A tyrosine on one helix, flanked by leucines and an isoleucine, marks a greasy patch on the HPt domain-containing protein from Aliidiomarina. That protein was the target for a nanobody whose sequence was altered round by round. Every structure here was computed, and each change in binding is a model's forecast, with no experiment behind it.

Target: MQGKDAQLDTELLQQYVEILGKEGIAASFITFESMCPQYLQELHGLMGLENETAIRQCAHKMKGSCRSLGFIRLGQSMEVIEKEQWTMAQLEARVSAWGPMMHEDIAAAKAWLANQT

Starting nanobody: QVQLQESGGGLVQAGGSLRLSCAASGRFSDIALMGWFRKAPGKEREFVAAIIVFLDLTYYADSVKGRFAFSRDNAKNTVYLQMNSLKPEDTAVYYCVALVQFDDPGGQPKIHHYWGQGTQVTVSS

In silico complex, binder last:
Amino acid sequence: MQGKDAQLDTELLQQYVEILGKEGIAASFITFESMCPQYLQELHGLMGLENETAIRQCAHKMKGSCRSLGFIRLGQSMEVIEKEQWTMAQLEARVSAWGPMMHEDIAAAKAWLANQT
Amino acid sequence: QVQLQESGGGLVQAGGSLRLSCAASGRFSDIALMGWFRKAPGKEREFVAAIIVFLDLTYYADSVKGRFAFSRDNAKNTVYLQMNSLKPEDTAVYYCVALVQFDDPGGQPKIHHYWGQGTQVTVSS
Repeated sequence: MQGKDAQLDTELLQQYVEILGKEGIAASFITFESMCPQYLQELHGLMGLENETAIRQCAHKMKGSCRSLGFIRLGQSMEVIEKEQWTMAQLEARVSAWGPMMHEDIAAAKAWLANQT
Repeated sequence: QVQLQESGGGLVQAGGSLRLSCAASGRFSDIALMGWFRKAPGKEREFVAAIIVFLDLTYYADSVKGRFAFSRDNAKNTVYLQMNSLKPEDTAVYYCVALVQFDDPGGQPKIHHYWGQGTQVTVSS
């Protein structure tokens, strides 16, 4: 049985703090947060068209953005859409759950960063 | 295994320009970050510029903002640093850095640092 995915890749985020400083990572979280509504709008539009190939391509892009900032379970959820078989109902449920999870995980990332010296 | 190869260094007069290249080769799933650091004799290694690849978000050290421009060519896994208005204090060995992701079946992706061997930039007055 696979346990729950972790929220954050803190090893990666520590490397980013060393390279870019806390300010650089904070700016990256803000950029990611601003991109998420656009990603979700694009994905919902493609779901309305039932364009599976484009849905998978959008999920790939979302996965890359998530993993680049250490958002593990957000990225894993998009990997399921990108690479696995699903019904439209399963897709709709996953996308609906992703939004609240994204808000939770961005908040956790900002809290983690605030505790770094 | 990933290798980073820098090129484009050299000797230039103050006020001049150089363009550095860094090509990534090898096996990997995705590149999360590519960037440039520099080391001058007697100084700590200093951040210059970087991009978080999937966000297309570029960062510059304050000392190079407005003078250096970062770009990349995804088809070739190559990044460039256009260095304009060069000053003697820009003299350093410039290193390419990459944070690279590898898929790990059944686990979370692994992230590894890779550094190039460096390319010398010398700015004479």

Residues are numbered sequentially along each chain, without an antibody numbering scheme. The tyrosine is the target's Y16, and its neighbours are L12, I19 and L20. At the start, the binder covered this patch with L33 in CDR1, F37 and F47 in the framework, I52 in CDR2, and L99 and I111 in CDR3. CDR2 also reached a second stretch of the target, around S28, T31, M35 and L69.

The first round combined A32→L in CDR1 with F54→G and L55→I in CDR2, and was predicted to improve binding. The binder's A32 had only grazed the target's Y16 and S68, whereas leucine reached L12 and R67. F54 had rested against the target's G64; with the ring gone, the backbone at 54 hydrogen-bonded to S65 and S68. I55 kept the leucine's contacts with S28, M35 and L69 and added T31 and F32. Elsewhere, the binder's D30 formed a salt bridge with R67. The loop may have settled closer, though no single substitution can take the credit. This design became the running best.

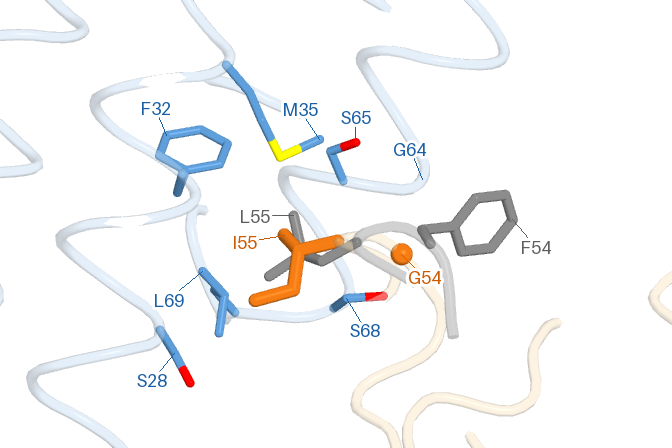
L55→I and F54→G near the target's S28, M35, S65, S68 and L69, with old side chains in gray, new ones in orange and target residues in blue. Throughout, dashed lines are the polar contacts of just the one model drawn; only those that persist from model to model count as bonds in the text.

Next came I52→V in CDR2, and predicted affinity fell. Isoleucine had nestled among the target's Y16, L20, S68 and L69, while valine, one carbon smaller, only brushed them. The D30 salt bridge disappeared too. The shorter side chain probably left a largely hydrophobic hollow underfilled, and I52 stayed.

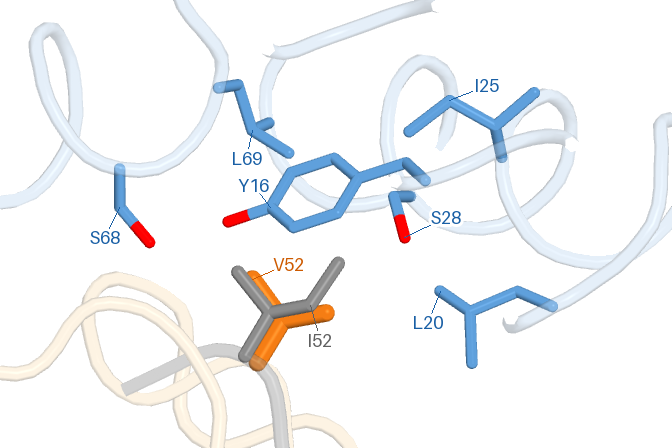
I52→V among the target's Y16, L20, S68 and L69.

H112→R, in CDR3, left predicted binding essentially unchanged and was not kept. Neither side chain made lasting contact with the target. The D30 salt bridge and the binder's contacts with S68 from positions 52 and 54 dropped away, which suggests that they contributed little.

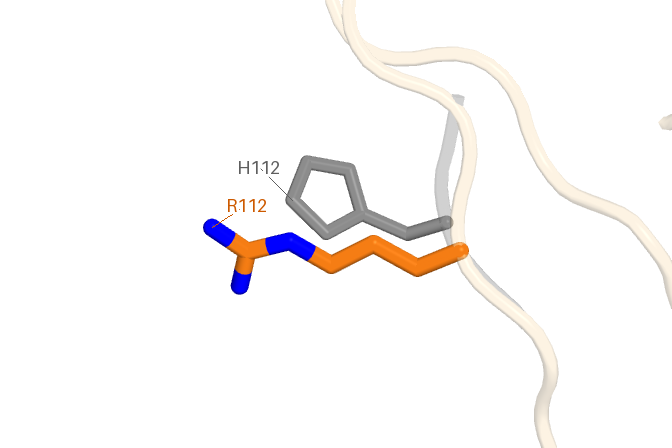
H112→R, with no target residue near enough to be drawn.

With L32→N, I55→S and the CDR3 substitution D103→N together, predicted affinity was far lower. N32 still reached the target's L12 and traded R67 for Y16, while position 103 lost a faint contact with R67. The larger change was at 55, where serine gave up the isoleucine's contacts with S28, T31, F32, M35 and L69. The G54 backbone hydrogen bonds went as well. Losing that hydrophobic bulk is a likely cause, but it was not tested alone. All three substitutions were discarded.

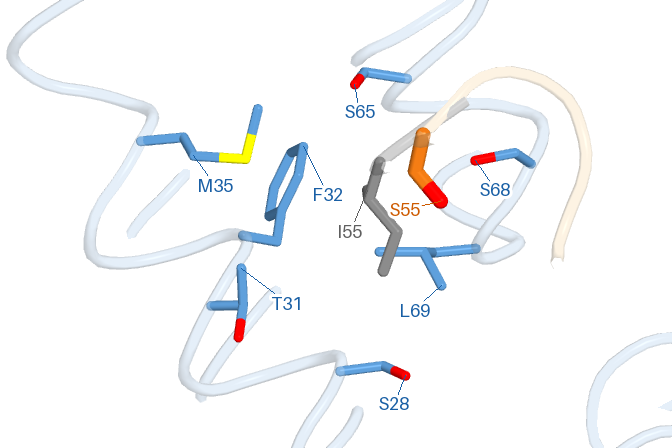
I55→S beside the target's T31, F32, M35, S65, S68 and L69.

The CDR3 substitution G107→Q made no appreciable difference to predicted affinity. Neither glycine nor glutamine engaged the target consistently, so the added side chain apparently had nothing to hold. The running best kept its glycine.

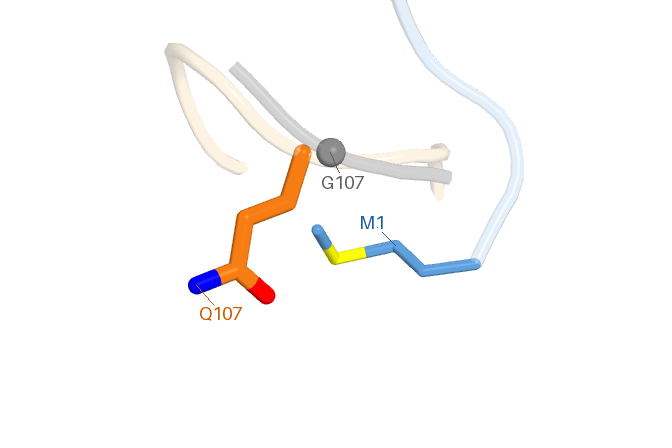
G107→Q near the target's M1.

L57→N, in CDR2, was predicted to weaken binding and was dropped. Leucine had lain against the target's S28; asparagine shifted to T31 and hydrogen-bonded to it. A polar group must give up bonds to water to make such a bond, so the gain may have been too small to replace the leucine's contact.

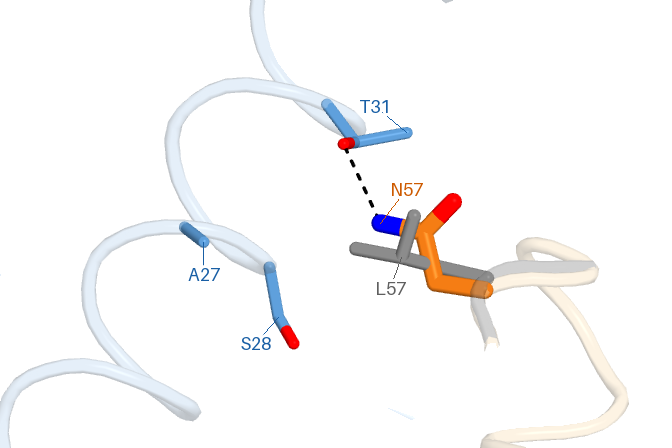
L57→N alongside the target's A27, S28 and T31.

Predicted affinity also fell with I52→H. Histidine still met the target's Y16 and L69 and added a hydrogen bond to S28, but it lost L20 and S68. A flat, polar ring seems a poor match for this hollow. Taken with the valine result, that points to a need for both the size and the greasiness of isoleucine, which was retained.

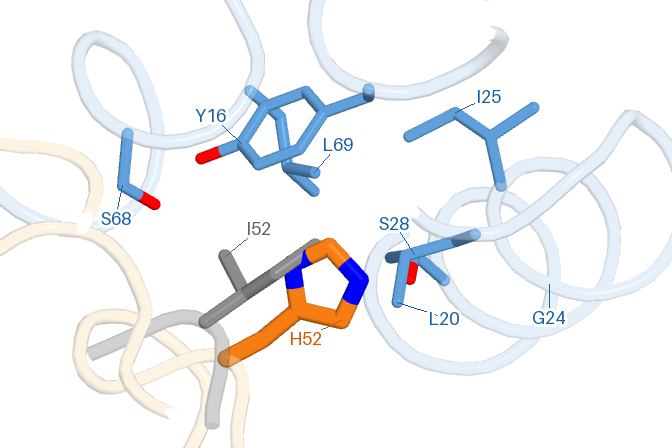
I52→H among the target's Y16, L20, S28 and L69.

After Y59→V in CDR2, predicted affinity was about the same. The tyrosine had touched the target's L20 and G24 and hydrogen-bonded to S28 and the G24 backbone, while valine merely skimmed G24. Either those interactions were worth less than they looked, or new contacts compensated, as the binder's L33 met L20 and its I55 met S65. With nothing gained, Y59 remained.

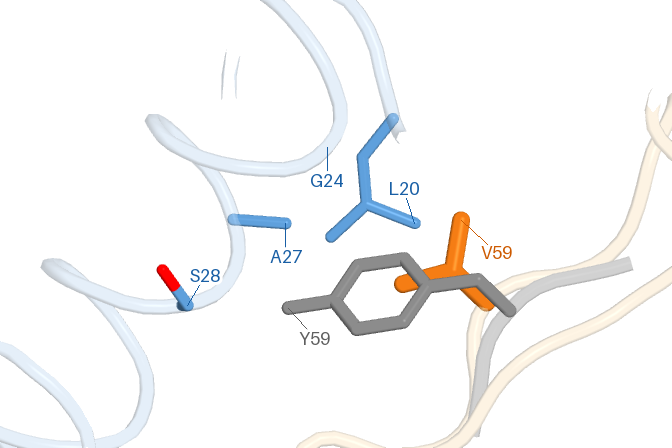
Y59→V near the target's L20, G24, A27 and S28.

L99→P, in CDR3, was predicted to impair binding severely. Leucine had sat against the target's Y16, and with proline the model could not place the nanobody reliably, leaving no new contacts to interpret. Proline restricts the backbone and lacks an amide hydrogen, so it may have distorted the base of the loop as well as removing a hydrophobic contact. It was rejected.

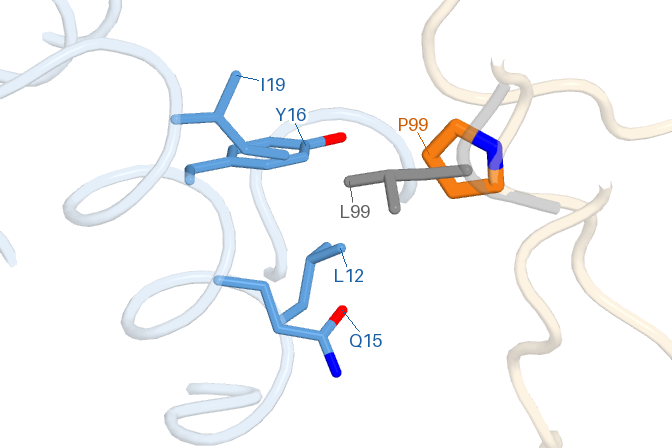
L99→P facing the target's L12, Q15, Y16 and I19.

Shortening a CDR3 side chain with Q108→N had no clear effect on predicted binding. Glutamine had touched and hydrogen-bonded to the target's Q2, and asparagine bonded to that residue's backbone instead. Either amide could apparently find a partner near the target's N-terminus, and Q108 was left in place.

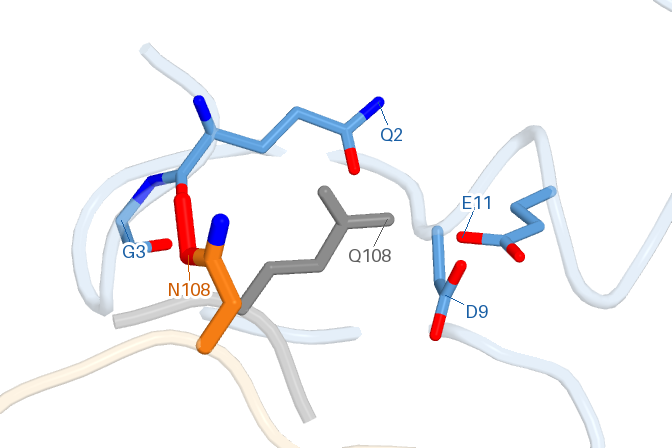
Q108→N near the target's Q2, G3, D9 and E11.

With L57→I, predicted affinity was lower. Like asparagine before it, isoleucine touched the target's T31 in place of S28, and the binder's I55 also lost its contact with T31. Since isoleucine is as greasy as leucine, shape was probably responsible, with branching next to the backbone fitting this surface less well. The running best did not change.

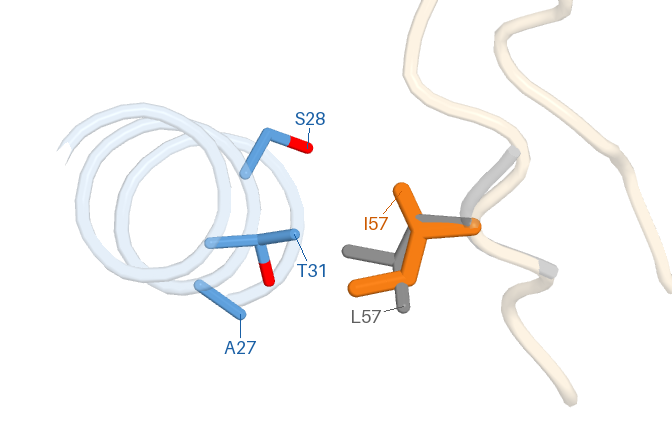
L57→I alongside the target's A27, S28 and T31.

I111→S, in CDR3, was predicted to strengthen binding. Isoleucine had leaned on the target's L12, whereas serine hydrogen-bonded to Q15 through both its side chain and its backbone. The binder's L33 also picked up I19 and L20, and I55 reached S65, although the D30 salt bridge and the G54 bond to S68 were lost. A small polar residue may suit this edge of the patch by letting the loop approach Q15. This variant became the running best.

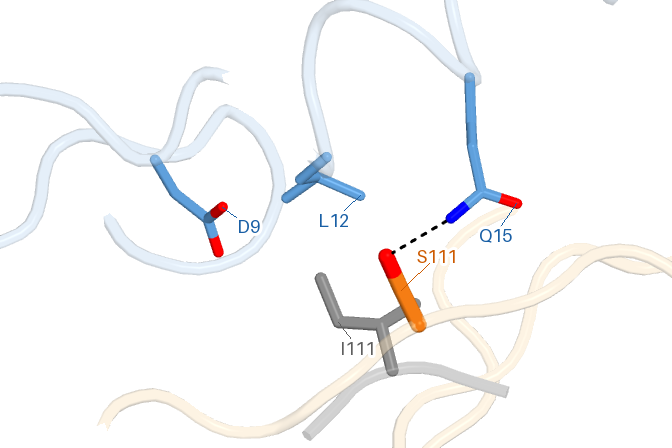
I111→S near the target's D9, L12 and Q15.

The next round made three neighbouring CDR3 substitutions, S111→Y, H112→N and H113→F, and predicted affinity dropped. Tyrosine reached the target's L12 and hydrogen-bonded to D9, but gave up the serine's bonds to Q15. N112 lost a slight touch on Q15. F113 lay against Q15 and I19 without the hydrogen bonds that histidine had made to Q15. Leaving Q15 without these partners, or crowding it with larger rings, could explain the result, though the effects cannot be separated. None was carried forward.

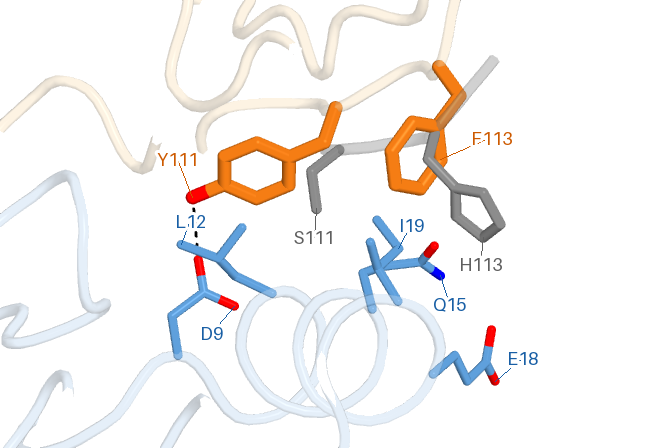
H113→F and S111→Y near the target's D9, L12, Q15 and I19.

Another combination, L33→V, I55→K and Q108→H, was predicted to weaken binding sharply. Beforehand, the binder's L33 had covered the target's Y16, I19 and L20, I55 had met S28, T31, M35, S65 and L69, and Q108 had touched I72. The variant yielded no trustworthy model of the complex. Shrinking L33 while putting a charge beside M35 and L69 could have undermined both hydrophobic regions, but the share of each substitution is unknown. The running best stood.

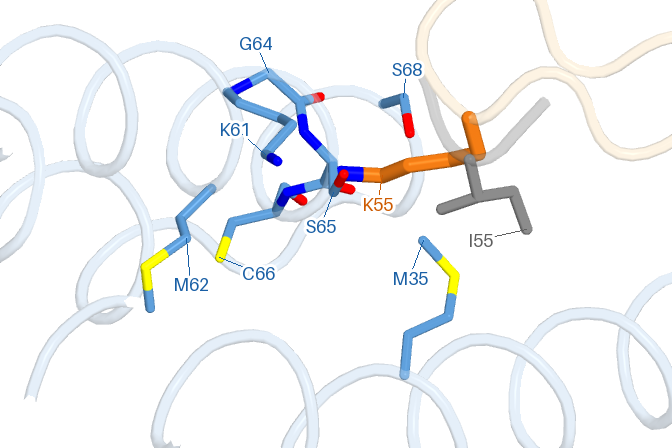
I55→K, laid onto the earlier design's pose, near the target's M35, K61, S65 and S68.

On its own, H113→T raised predicted affinity. Histidine had hydrogen-bonded to the target's Q15 and pressed against I19, while threonine only lightly touched either. The binder's V97 lost contact with I19 as well. The contacts do not explain this gain, though it suggests that the histidine's bonds were dispensable. T113 joined the running best.

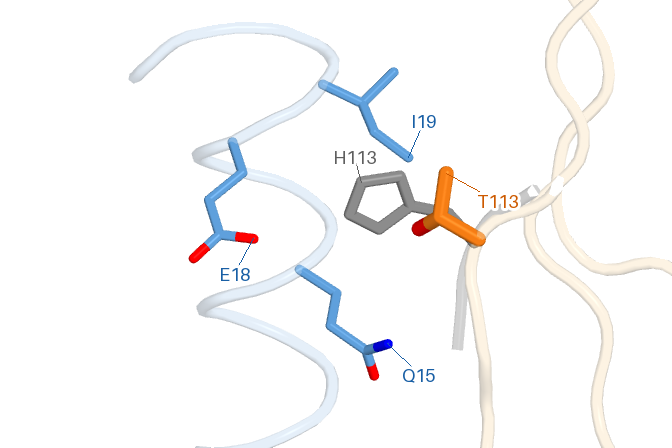
H113→T beside the target's Q15, E18 and I19.

L57→F was predicted to improve binding. In the running best, leucine now touched both S28 and T31 of the target, and phenylalanine kept these while extending to A27. A broad ring can lie across the small side chains of such a helix face. That may be why it helped where asparagine and isoleucine, which both let go of S28, did not. F57 was kept.

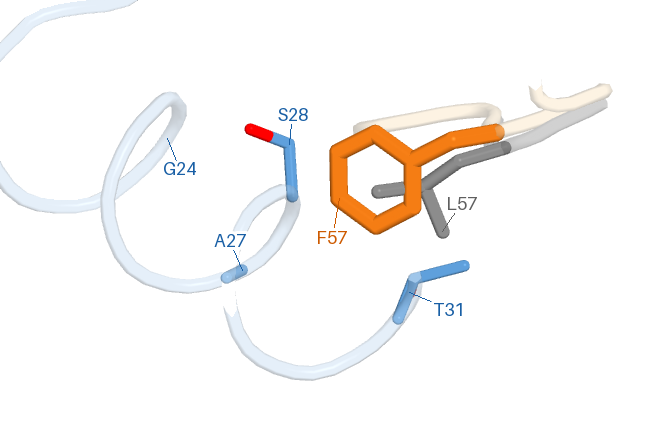
L57→F alongside the target's G24, A27, S28 and T31.

That design was the best overall, carrying A32→L, F54→G, L55→I, L57→F, I111→S and H113→T. Its predicted affinity was far higher than that of the starting nanobody, and its interface was modelled with confidence.

Final nanobody: QVQLQESGGGLVQAGGSLRLSCAASGRFSDILLMGWFRKAPGKEREFVAAIIVGIDFTYYADSVKGRFAFSRDNAKNTVYLQMNSLKPEDTAVYYCVALVQFDDPGGQPKSHTYWGQGTQVTVSS

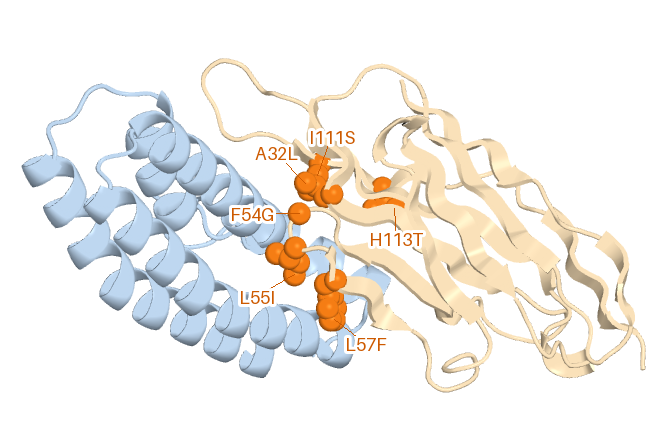
The whole final complex, with the target in pale blue, the binder in pale orange and side chains that differ from the start as orange spheres.

For this target, the predictions favor hydrophobic cover over L12, Y16, I19 and L20, supplied by the binder's L32, L33, F37, F47, I52 and L99. Position 52 did best as isoleucine, and position 57 as an aromatic ring spanning the target's A27, S28 and T31. The favored CDR2 also had isoleucine at 55 against M35 and L69, and glycine at 54 with its backbone bonded to S65, though neither was tested alone. Near the target's Q15, the predictions favor small polar side chains at binder positions 111 and 113. Positions 59, 107, 108 and 112 tolerated the single substitutions tried.

The predictions argue against a smaller or polar residue at 52, asparagine or isoleucine at 57, and proline at 99. On the weaker evidence of combined substitutions, they also discourage polar or charged side chains at 55 and large rings at 111 and 113. A new hydrogen bond was no guarantee of higher predicted affinity, particularly where it displaced well-fitted hydrophobic contact.